# A helical minibinder against a winged helix domain

The starting design is a 76-residue minibinder that lays two helices against its target, a winged helix DNA-binding domain from Actinomycetes.

Target sequence: MNPPAGELDPVIHAQARLRVVSTLAALNTGDQIAFTRLQNLLDMTPGNLITHLRKLEASEYITSAKRGSATYLALTTQGRSAFEQYVRTLRTLLQPAVDPDDEPTERRRS

Starting binder: PPEFTLREVRRMRRRAFRRHVRQLLEAYEDFVRAHAAASGGGKDAVKREYYRRVNAIFDQAERDEAELDRLTREAQ

Backbone model:
Amino acid sequence: MNPPAGELDPVIHAQARLRVVSTLAALNTGDQIAFTRLQNLLDMTPGNLITHLRKLEASEYITSAKRGSATYLALTTQGRSAFEQYVRTLRTLLQPAVDPDDEPTERRRS
Amino acid sequence: PPEFTLREVRRMRRRAFRRHVRQLLEAYEDFVRAHAAASGGGKDAVKREYYRRVNAIFDQAERDEAELDRLTREAQ
Repeated sequence: MNPPAGELDPVIHAQARLRVVSTLAALNTGDQIAFTRLQNLLDMTPGNLITHLRKLEASEYITSAKRGSATYLALTTQGRSAFEQYVRTLRTLLQPAVDPDDEPTERRRS
Repeated sequence: PPEFTLREVRRMRRRAFRRHVRQLLEAYEDFVRAHAAASGGGKDAVKREYYRRVNAIFDQAERDEAELDRLTREAQ
């Protein structure tokens, strides 16, 4: 079940990737986080985290850099901007509304 | 006979989605305000609380998604 693509960024609007980006968004500007620390904060296996980080990096939402034997991650300017826009879109979609989410009729799906 | 129809499960899934993203939005907005207001070591405490809330939200979302997937299979 996919949300409308034009309203929520599908790279960010995936449960695991949203969790990653939400966690990275709490870092100060310019801060990096070690992969192992990010893994511990998220309680993810390394393979699962690597898969999602690759997708975020392919969209240029994060960067990675090696320092010694460790890999460090950070949101890019594009990634932070995309997350902030995701938040703004959420705010619009979640306005206190009387949309009861009851569609028993055969309305067309968007 | 299944307990819920596919239509009912789809509605339940939409409601769970709205609930989880609302919780995340509230957690992030609270974090932004609290982090801006805190100084020094207080910022670390604000960040830790944000991470606790985010983890709780996503842990519940995973449980809800698993239950909804089960209900979808039963309704098919």

On binder helix 1, Val21, Leu25 and Tyr28 cover a largely nonpolar target surface that includes Phe83, Val87, Leu90 and Leu94. On helix 2, Tyr50, Tyr51 and Phe58 follow the target from Gln15 to Ala26. Binder Glu29 forms a salt bridge with target Arg91, and binder Asp59 and Glu62 pair with target Arg19.

All structures and binding outcomes here are computed, not measured. Each step mutates the parent sequence, meaning the best binder so far.

## The surface around target Ala26

Q: How does mutating arginine 14 to leucine and tyrosine 51 to phenylalanine look for binding?

A: Promising: predicted binding improves, and both mutations enter the parent sequence. On helix 2, Phe51 gives up the tyrosine's hydrogen bond to the backbone of target Thr23 but still packs against target Thr23, Ala26 and Leu41. On helix 1, position 14 trades a faint contact with target Asp101 for one with Met1. A plain ring may suit the mostly nonpolar patch, but this step cannot divide the credit.

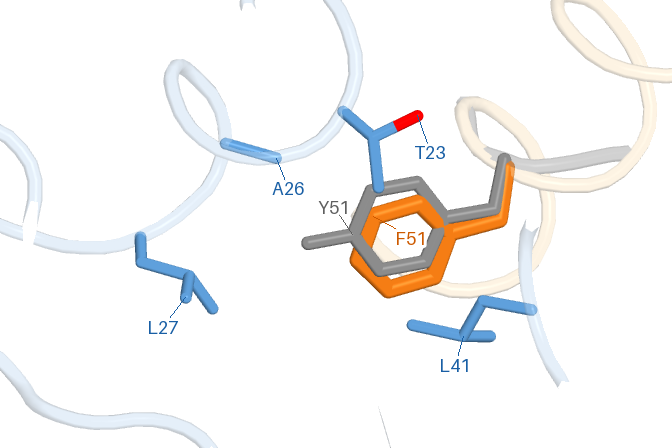
Tyrosine 51 to phenylalanine, with the old side chain gray, the new one orange, and target Thr23, Ala26, Leu27 and Leu41 blue. Here and below, any dashes link polar atoms that lie close in one sampled model; the text follows the consensus of the predictions, so the two can differ.

Q: Does histidine 35 to phenylalanine compromise binding relative to the parent sequence?

A: Yes, it is predicted to, and the mutation is dropped. His35, late in helix 1, has no lasting target contact, and Phe35 only grazes target Asn28. The hydrophobic ring probably finds too little surface to bury itself against.

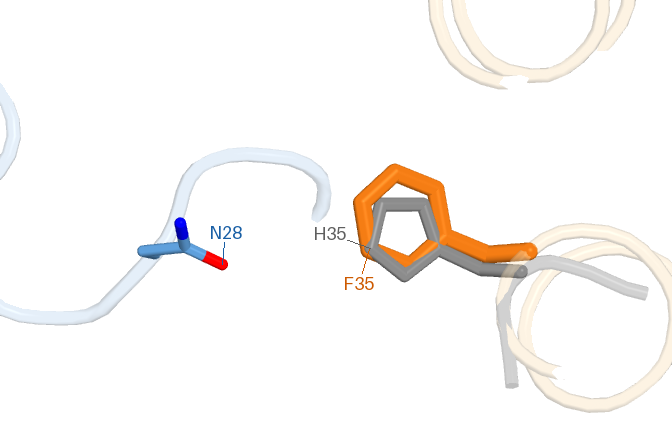
Histidine 35 to phenylalanine, beside target Asn28.

## Contacts with target Phe83, Arg19 and His13

Q: Does the tyrosine 28 to lysine variant represent an improvement in binding?

A: No, it is a large predicted regression, and the parent sequence stays. Tyr28 rests against target Phe83 and hydrogen bonds to target Glu84. The lysine variant cannot be placed reliably, so its contacts are unknown. A flexible, positive side chain may be a poor substitute here, even with an acid nearby.

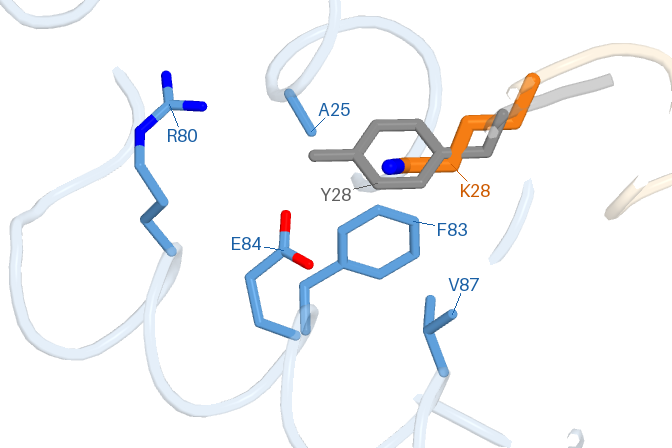
Tyrosine 28 to lysine, with target Ala25, Arg80, Phe83, Glu84 and Val87.

Q: How do arginine 22 to glutamine and asparagine 55 to tyrosine look together?

A: Poor; modelled binding deteriorates sharply, and neither is kept. In this parent sequence Arg22 only brushes target Leu94, while Asn55 on helix 2 hydrogen bonds to target Arg19 and the backbone of Leu41. No dependable arrangement emerges for the variant. A bulky tyrosine may be unable to reproduce the asparagine's short-range bonds, though the glutamine could also contribute.

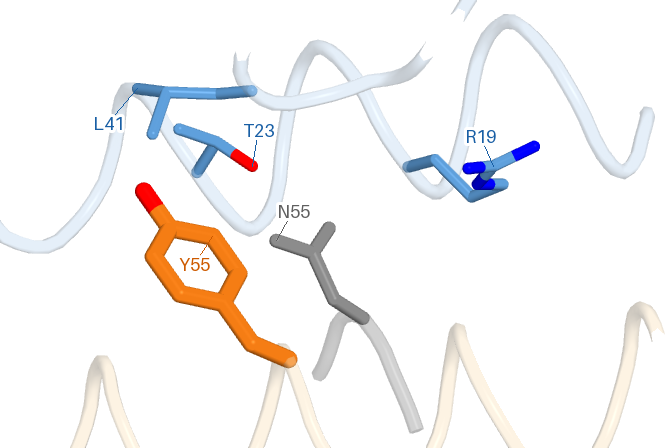
Asparagine 55 to tyrosine, with target Arg19, Thr23 and Leu41.

Q: Does phenylalanine 17 to glutamate compromise binding?

A: No, it is a large predicted improvement, and Glu17 joins the parent sequence. Phe17 on helix 1 lies against target His13, whereas Glu17 has no steady partner on the target, so the contacts do not explain the gain. One possibility is that an acid is better hydrated at this edge and offsets the many arginines on its own helix.

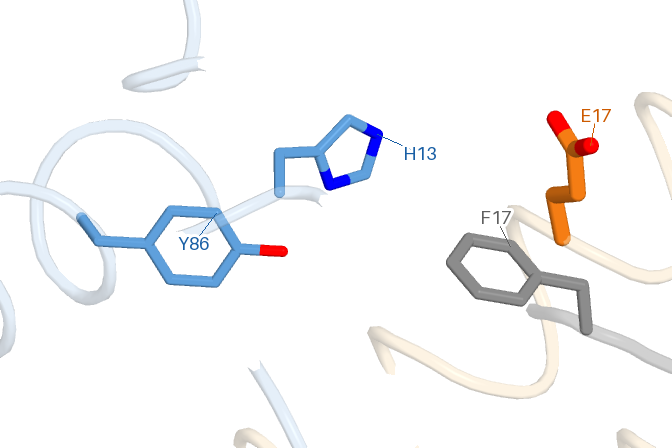
Phenylalanine 17 to glutamate, with target His13 and Tyr86.

## The patch at target Thr23 and Leu41

Q: Is the phenylalanine 51 to alanine variant an improvement?

A: No, computed binding regresses, so Phe51 stays. The ring covers target Thr23, Ala26 and Leu41, while alanine scarcely reaches target Arg19, Leu41 and Leu42. The binder shifts: its Val21 and Leu25 gain leucine partners, but its Leu24 leaves target Leu18 and Ser22, and its Tyr50 loses a hydrogen bond to the Ser22 backbone. Bulk at position 51 appears to help seat both helices.

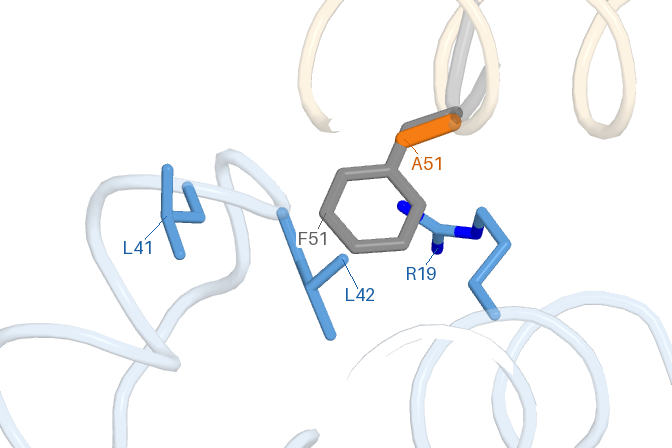
Phenylalanine 51 to alanine, with the old binder laid onto the new pose beside target Arg19, Leu41 and Leu42.

Q: How does phenylalanine 51 to tyrosine, combined with glutamate 65 to arginine, look for binding?

A: Poor; predicted binding deteriorates, and the pair is discarded. Tyr51 keeps the ring's packing and regains its bond to the backbone of target Thr23. Farther along helix 2, Arg65 loses the glutamate's light contact with target Gln15, and binder Leu24 also leaves target Ser22. Either mutation could be responsible, but the restored hydrogen bond is not enough to carry the pair.

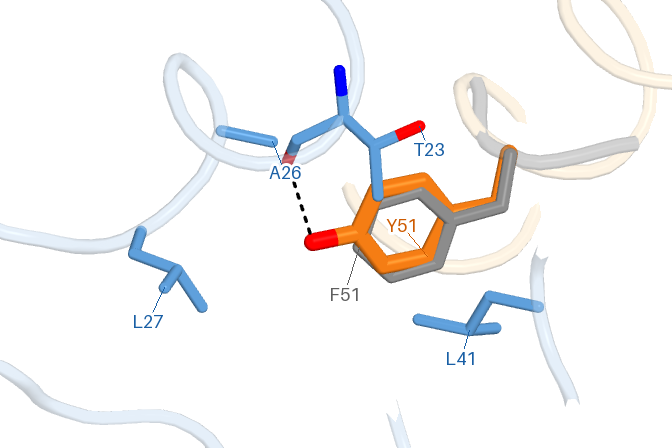
Phenylalanine 51 to tyrosine, with target Thr23, Ala26, Leu27 and Leu41.

## Helix 1 along the target's C-terminal helix and tail

Q: Does leucine 25 to aspartate compromise binding relative to the parent sequence?

A: Yes, severely in the prediction, so Leu25 remains. Leucine packs against target Arg91. Aspartate forms a salt bridge with that arginine and contacts target Val87, but binder Arg22 and Tyr28 lose their packing against target Leu94 and Val87, respectively. Stripping water from a carboxylate in these nonpolar surroundings probably costs more than the bridge repays.

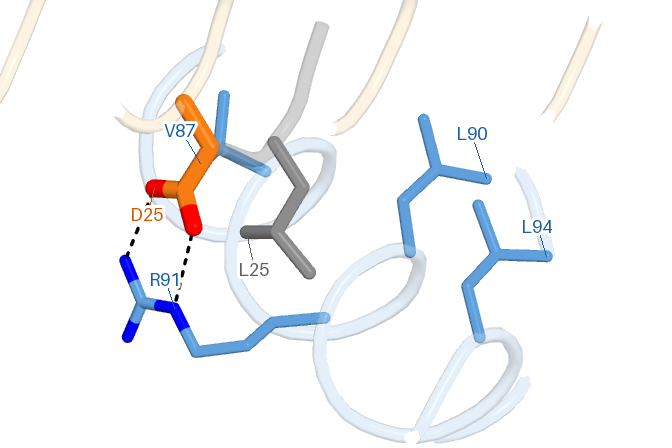
Leucine 25 to aspartate, with target Val87, Leu90, Arg91 and Leu94.

Q: Does mutating leucine 14 to arginine improve binding to the target?

A: No; predicted binding is neither better nor worse, and Leu14 is retained. Leucine makes no stable target contact, while arginine lies against target Asp101 and forms a salt bridge. An exposed ion pair on a possibly mobile tail may be worth little. This reversal also suggests that Phe51 supplies the gain in the first step.

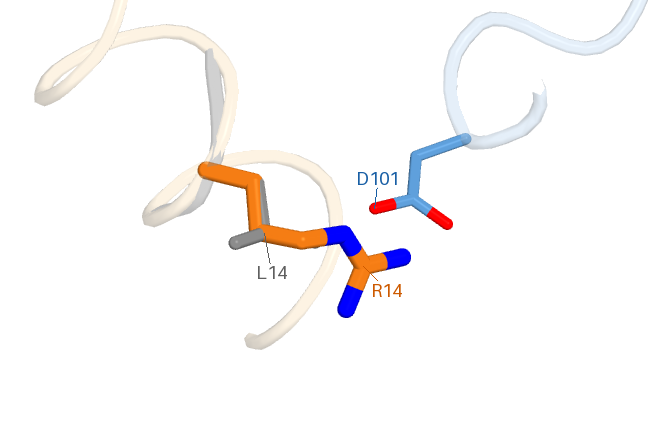
Leucine 14 to arginine, with the old binder laid onto the new pose beside target Asp101.

Q: How does arginine 15 to methionine look?

A: Unremarkable, with modelled binding essentially unchanged, and the parent sequence stands. Neither side chain engages the target consistently, which probably explains why removing the charge matters so little.

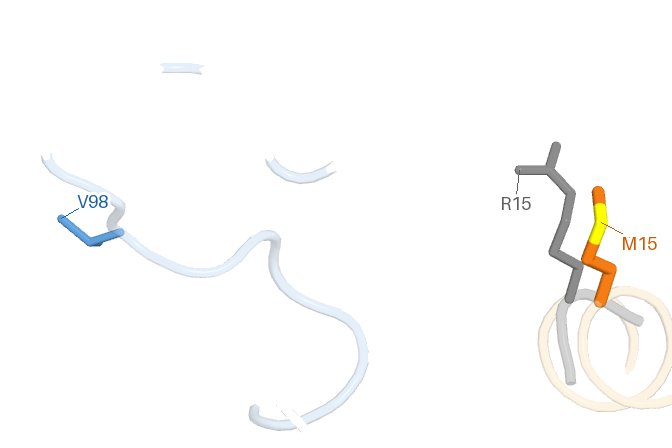
Arginine 15 to methionine, with target Val98.

Q: Do arginine 18 to methionine and alanine 61 to threonine compromise binding?

A: Yes, expected binding weakens, and both are dropped. Met18 lies against target Leu94 as the arginine does, and Thr61 on helix 2 makes fuller contact with target Gln15 than alanine. However, binder Val21 comes away from target Leu94. That lost hydrophobic contact may outweigh the new one, though it cannot be traced to either mutation alone.

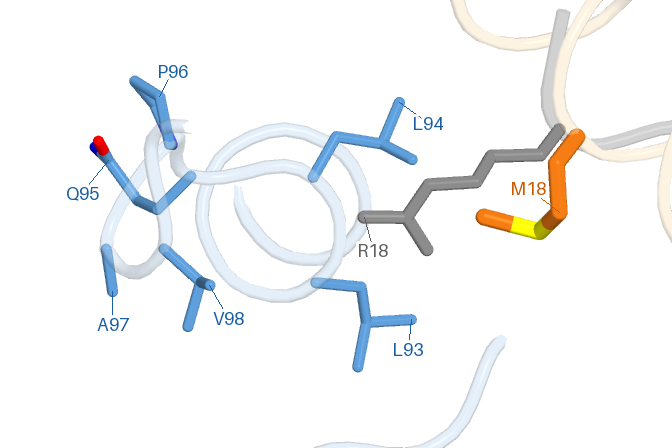
Arginine 18 to methionine, with the target stretch from Leu93 to Val98.

## The middle of the interface, from target Ser22 to Arg91

Q: Does a variant with phenylalanine 31 to tyrosine and valine 54 to tyrosine represent an improvement?

A: No, it is a steep computed regression and is not carried forward. Phe31 on helix 1 sits against target Ala26, and Val54 on helix 2 just reaches target Ser22 and Thr23. The variant's position on the target is uncertain. A large ring in place of valine may crowd the interface, or the added hydroxyl at 31 may lack a partner.

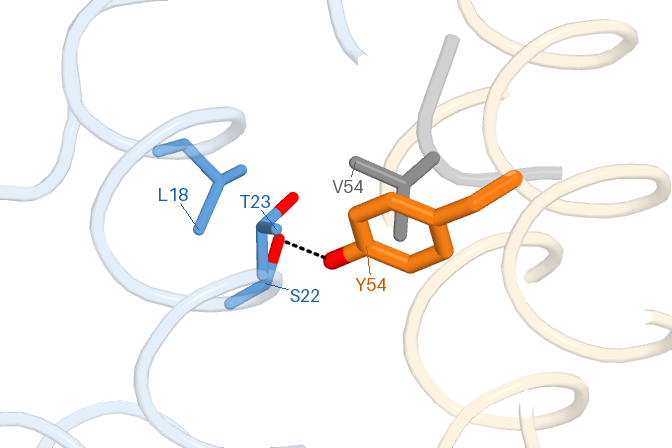
Valine 54 to tyrosine, with target Leu18, Ser22 and Thr23.

Q: How does leucine 25 to alanine look for binding?

A: Poor; predicted binding declines, and leucine stays. Alanine gives up the contact with target Arg91 and only skims target Val87 and Leu90. Binder Tyr28 and Glu29 gain contacts, but binder Val21 and Arg22 stop packing against target Leu94, and binder Phe51 leaves target Leu41. Together with the aspartate result, this suggests that position 25 needs both bulk and nonpolar character.

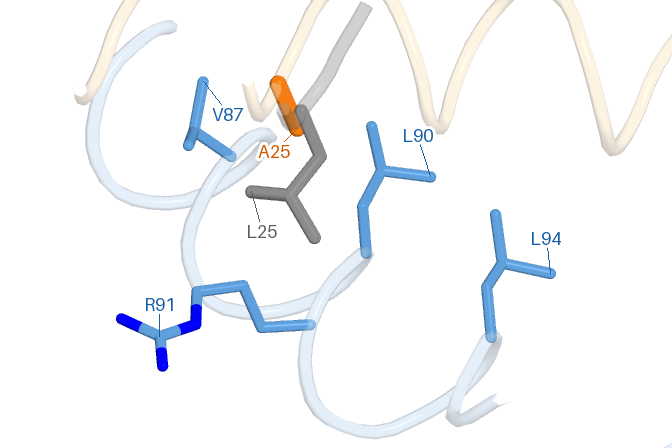
Leucine 25 to alanine, with target Val87, Leu90, Arg91 and Leu94.

Q: Do glutamate 29 to serine and glutamate 65 to lysine compromise binding?

A: Yes, the predicted loss is large, and both glutamates remain. Ser29 replaces the salt bridge to target Arg91 with a hydrogen bond, while position 65 stays in marginal contact with target Gln15. Binder Val21 and Arg22 also lose their packing against target Leu94. The missing bridge is a plausible cause, as is the extra positive charge on an arginine-rich binder.

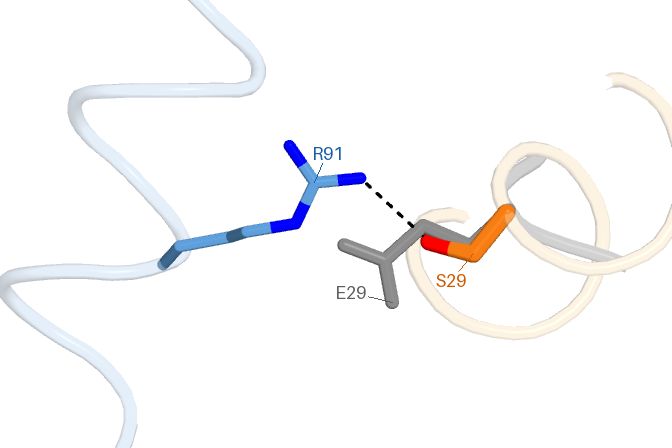
Glutamate 29 to serine, with target Arg91.

## Target Leu94 and the binder's aromatic contacts

Q: Is arginine 18 to phenylalanine, together with tyrosine 50 to lysine, an improvement?

A: No, it is a major regression in modelled binding, and the pair is rejected. Arg18 lies against target Leu94, while Tyr50 covers target Ser22 and Ala26 and bonds to the Ser22 backbone. There is no trustworthy structure for the variant complex. Lysine would probably struggle to do both of the tyrosine's jobs, but an effect of Phe18 cannot be excluded.

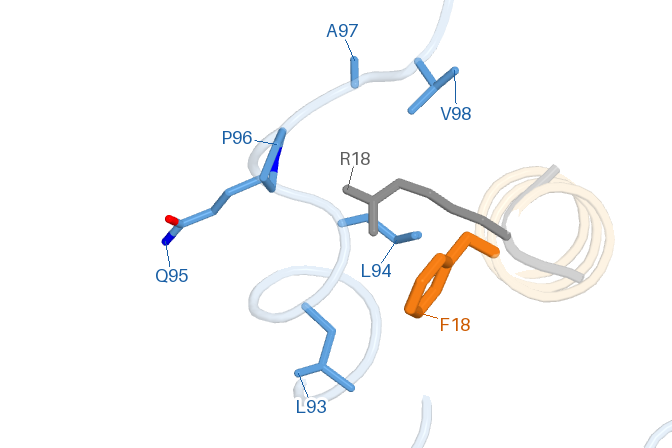
Arginine 18 to phenylalanine, with the variant laid onto the earlier design's pose beside target Leu93 to Val98.

Q: How does arginine 22 to tyrosine look for binding?

A: Poor; computed binding deteriorates, so Arg22 is kept. In the current parent sequence it packs against target Leu94 and hydrogen bonds to that residue's backbone. Tyrosine keeps only the packing, and binder Arg18 and Val21 lose their hold on the same leucine. Arginine's long, flexible donor seems better suited to a backbone carbonyl at the end of a target helix.

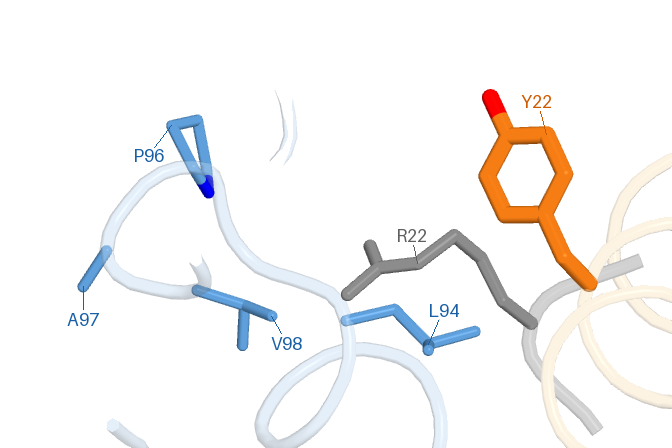
Arginine 22 to tyrosine, with target Leu94, Pro96, Ala97 and Val98.

Q: Does tyrosine 28 to glutamate compromise binding relative to the parent sequence?

A: No, the prediction roughly matches it, and Tyr28 stays. Tyrosine covers target Phe83 and Val87, whereas glutamate keeps Phe83 and hydrogen bonds to target Ser22. The binder shifts, bringing its Val21, Leu25 and His35 against target Leu93, Leu90 and Ala26, respectively, while its Leu24 loses packing and its Tyr50 loses the backbone bond. These changes may cancel out. A ring is thus not essential here, although lysine apparently finds no comparable alternative.

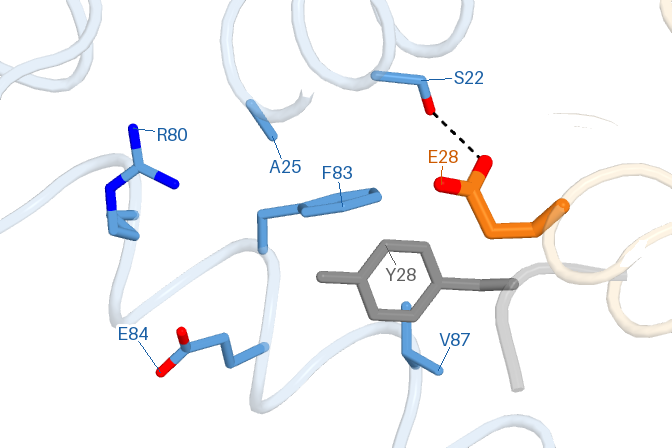
Tyrosine 28 to glutamate, with target Ser22, Phe83, Glu84 and Val87 among the residues drawn.

Q: Does combining phenylalanine 58 to arginine with glutamate 62 to valine improve binding?

A: No, predicted binding falls a long way, and neither is adopted. On helix 2, Phe58 nestles against target Gln15, Leu18 and Arg19, while Glu62 only grazes target Gln15. The variant has no well-defined placement. Swapping a ring for a positive charge beside target Arg19, while also removing a nearby acid, plausibly adds repulsion to lost packing.

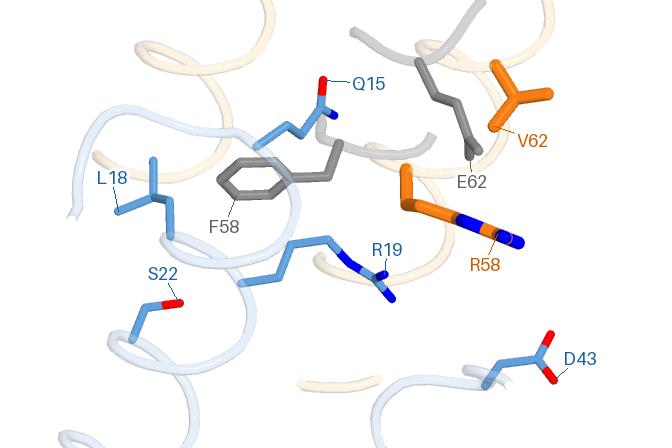
Phenylalanine 58 to arginine and glutamate 62 to valine, with target Gln15, Leu18, Arg19, Ser22 and Asp43.

Q: Do arginine 22 to tyrosine and alanine 61 to methionine compromise binding?

A: Yes, expected binding is far weaker, and the parent sequence is unchanged. Arg22 grips target Leu94 and Ala61 lightly meets target Gln15, but the variant's contacts cannot be read with confidence. Since Tyr22 alone does less harm, methionine probably adds to the loss, perhaps by crowding target Gln15.

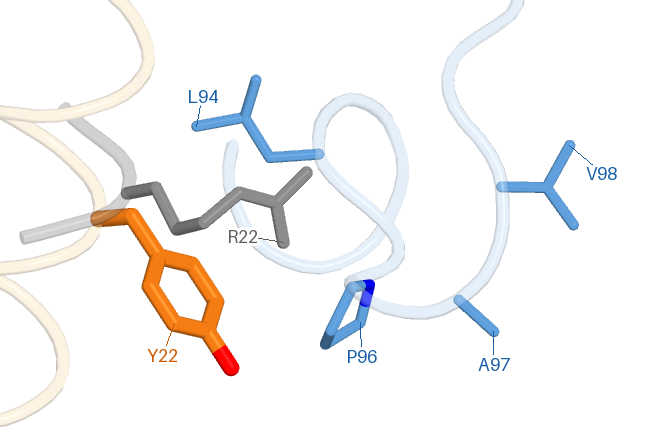
Arginine 22 to tyrosine, beside target Leu94, Pro96, Ala97 and Val98.

## The whole interface

The best design carries arginine 14 to leucine, phenylalanine 17 to glutamate and tyrosine 51 to phenylalanine. It is predicted to bind far better than the start, with a confidently modelled interface.

Final binder: PPEFTLREVRRMRLRAERRHVRQLLEAYEDFVRAHAAASGGGKDAVKREYFRRVNAIFDQAERDEAELDRLTREAQ

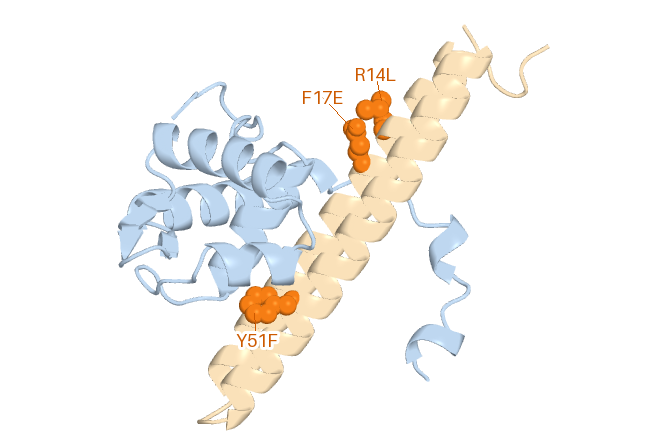
The final complex, with the target pale blue, the binder pale orange and the side chains that differ from the start as orange spheres.

On binder helix 1, the predictions favor nonpolar side chains at Val21, Leu24, Leu25 and Phe31, with the most direct evidence for a full-sized leucine at 25. They favor Arg22 bonded to the backbone of target Leu94, and probably Glu29 paired with target Arg91. Packing against target Leu94 is worth protecting, since many variants with weaker predicted binding lose it. Binder position 28 accepts tyrosine or glutamate but not lysine, 17 strongly prefers glutamate to phenylalanine, and 14 and 15 tolerate the swaps tried.

On binder helix 2, the predictions favor a ring at 51 over target Thr23, Ala26 and Leu41. Paired mutations, which are less conclusive, also support aromatic side chains at 50 and 58, small ones at 54 and 61, and a compact polar Asn55, which meets target Arg19 alongside binder Asp59.

They argue against shrinking Leu25 or Phe51, putting a charge at 25, 50 or 58, and adding bulk where helix 2 runs close to the target. A new hydrogen bond or salt bridge does not by itself bring better predicted binding, especially when nearby packing is lost.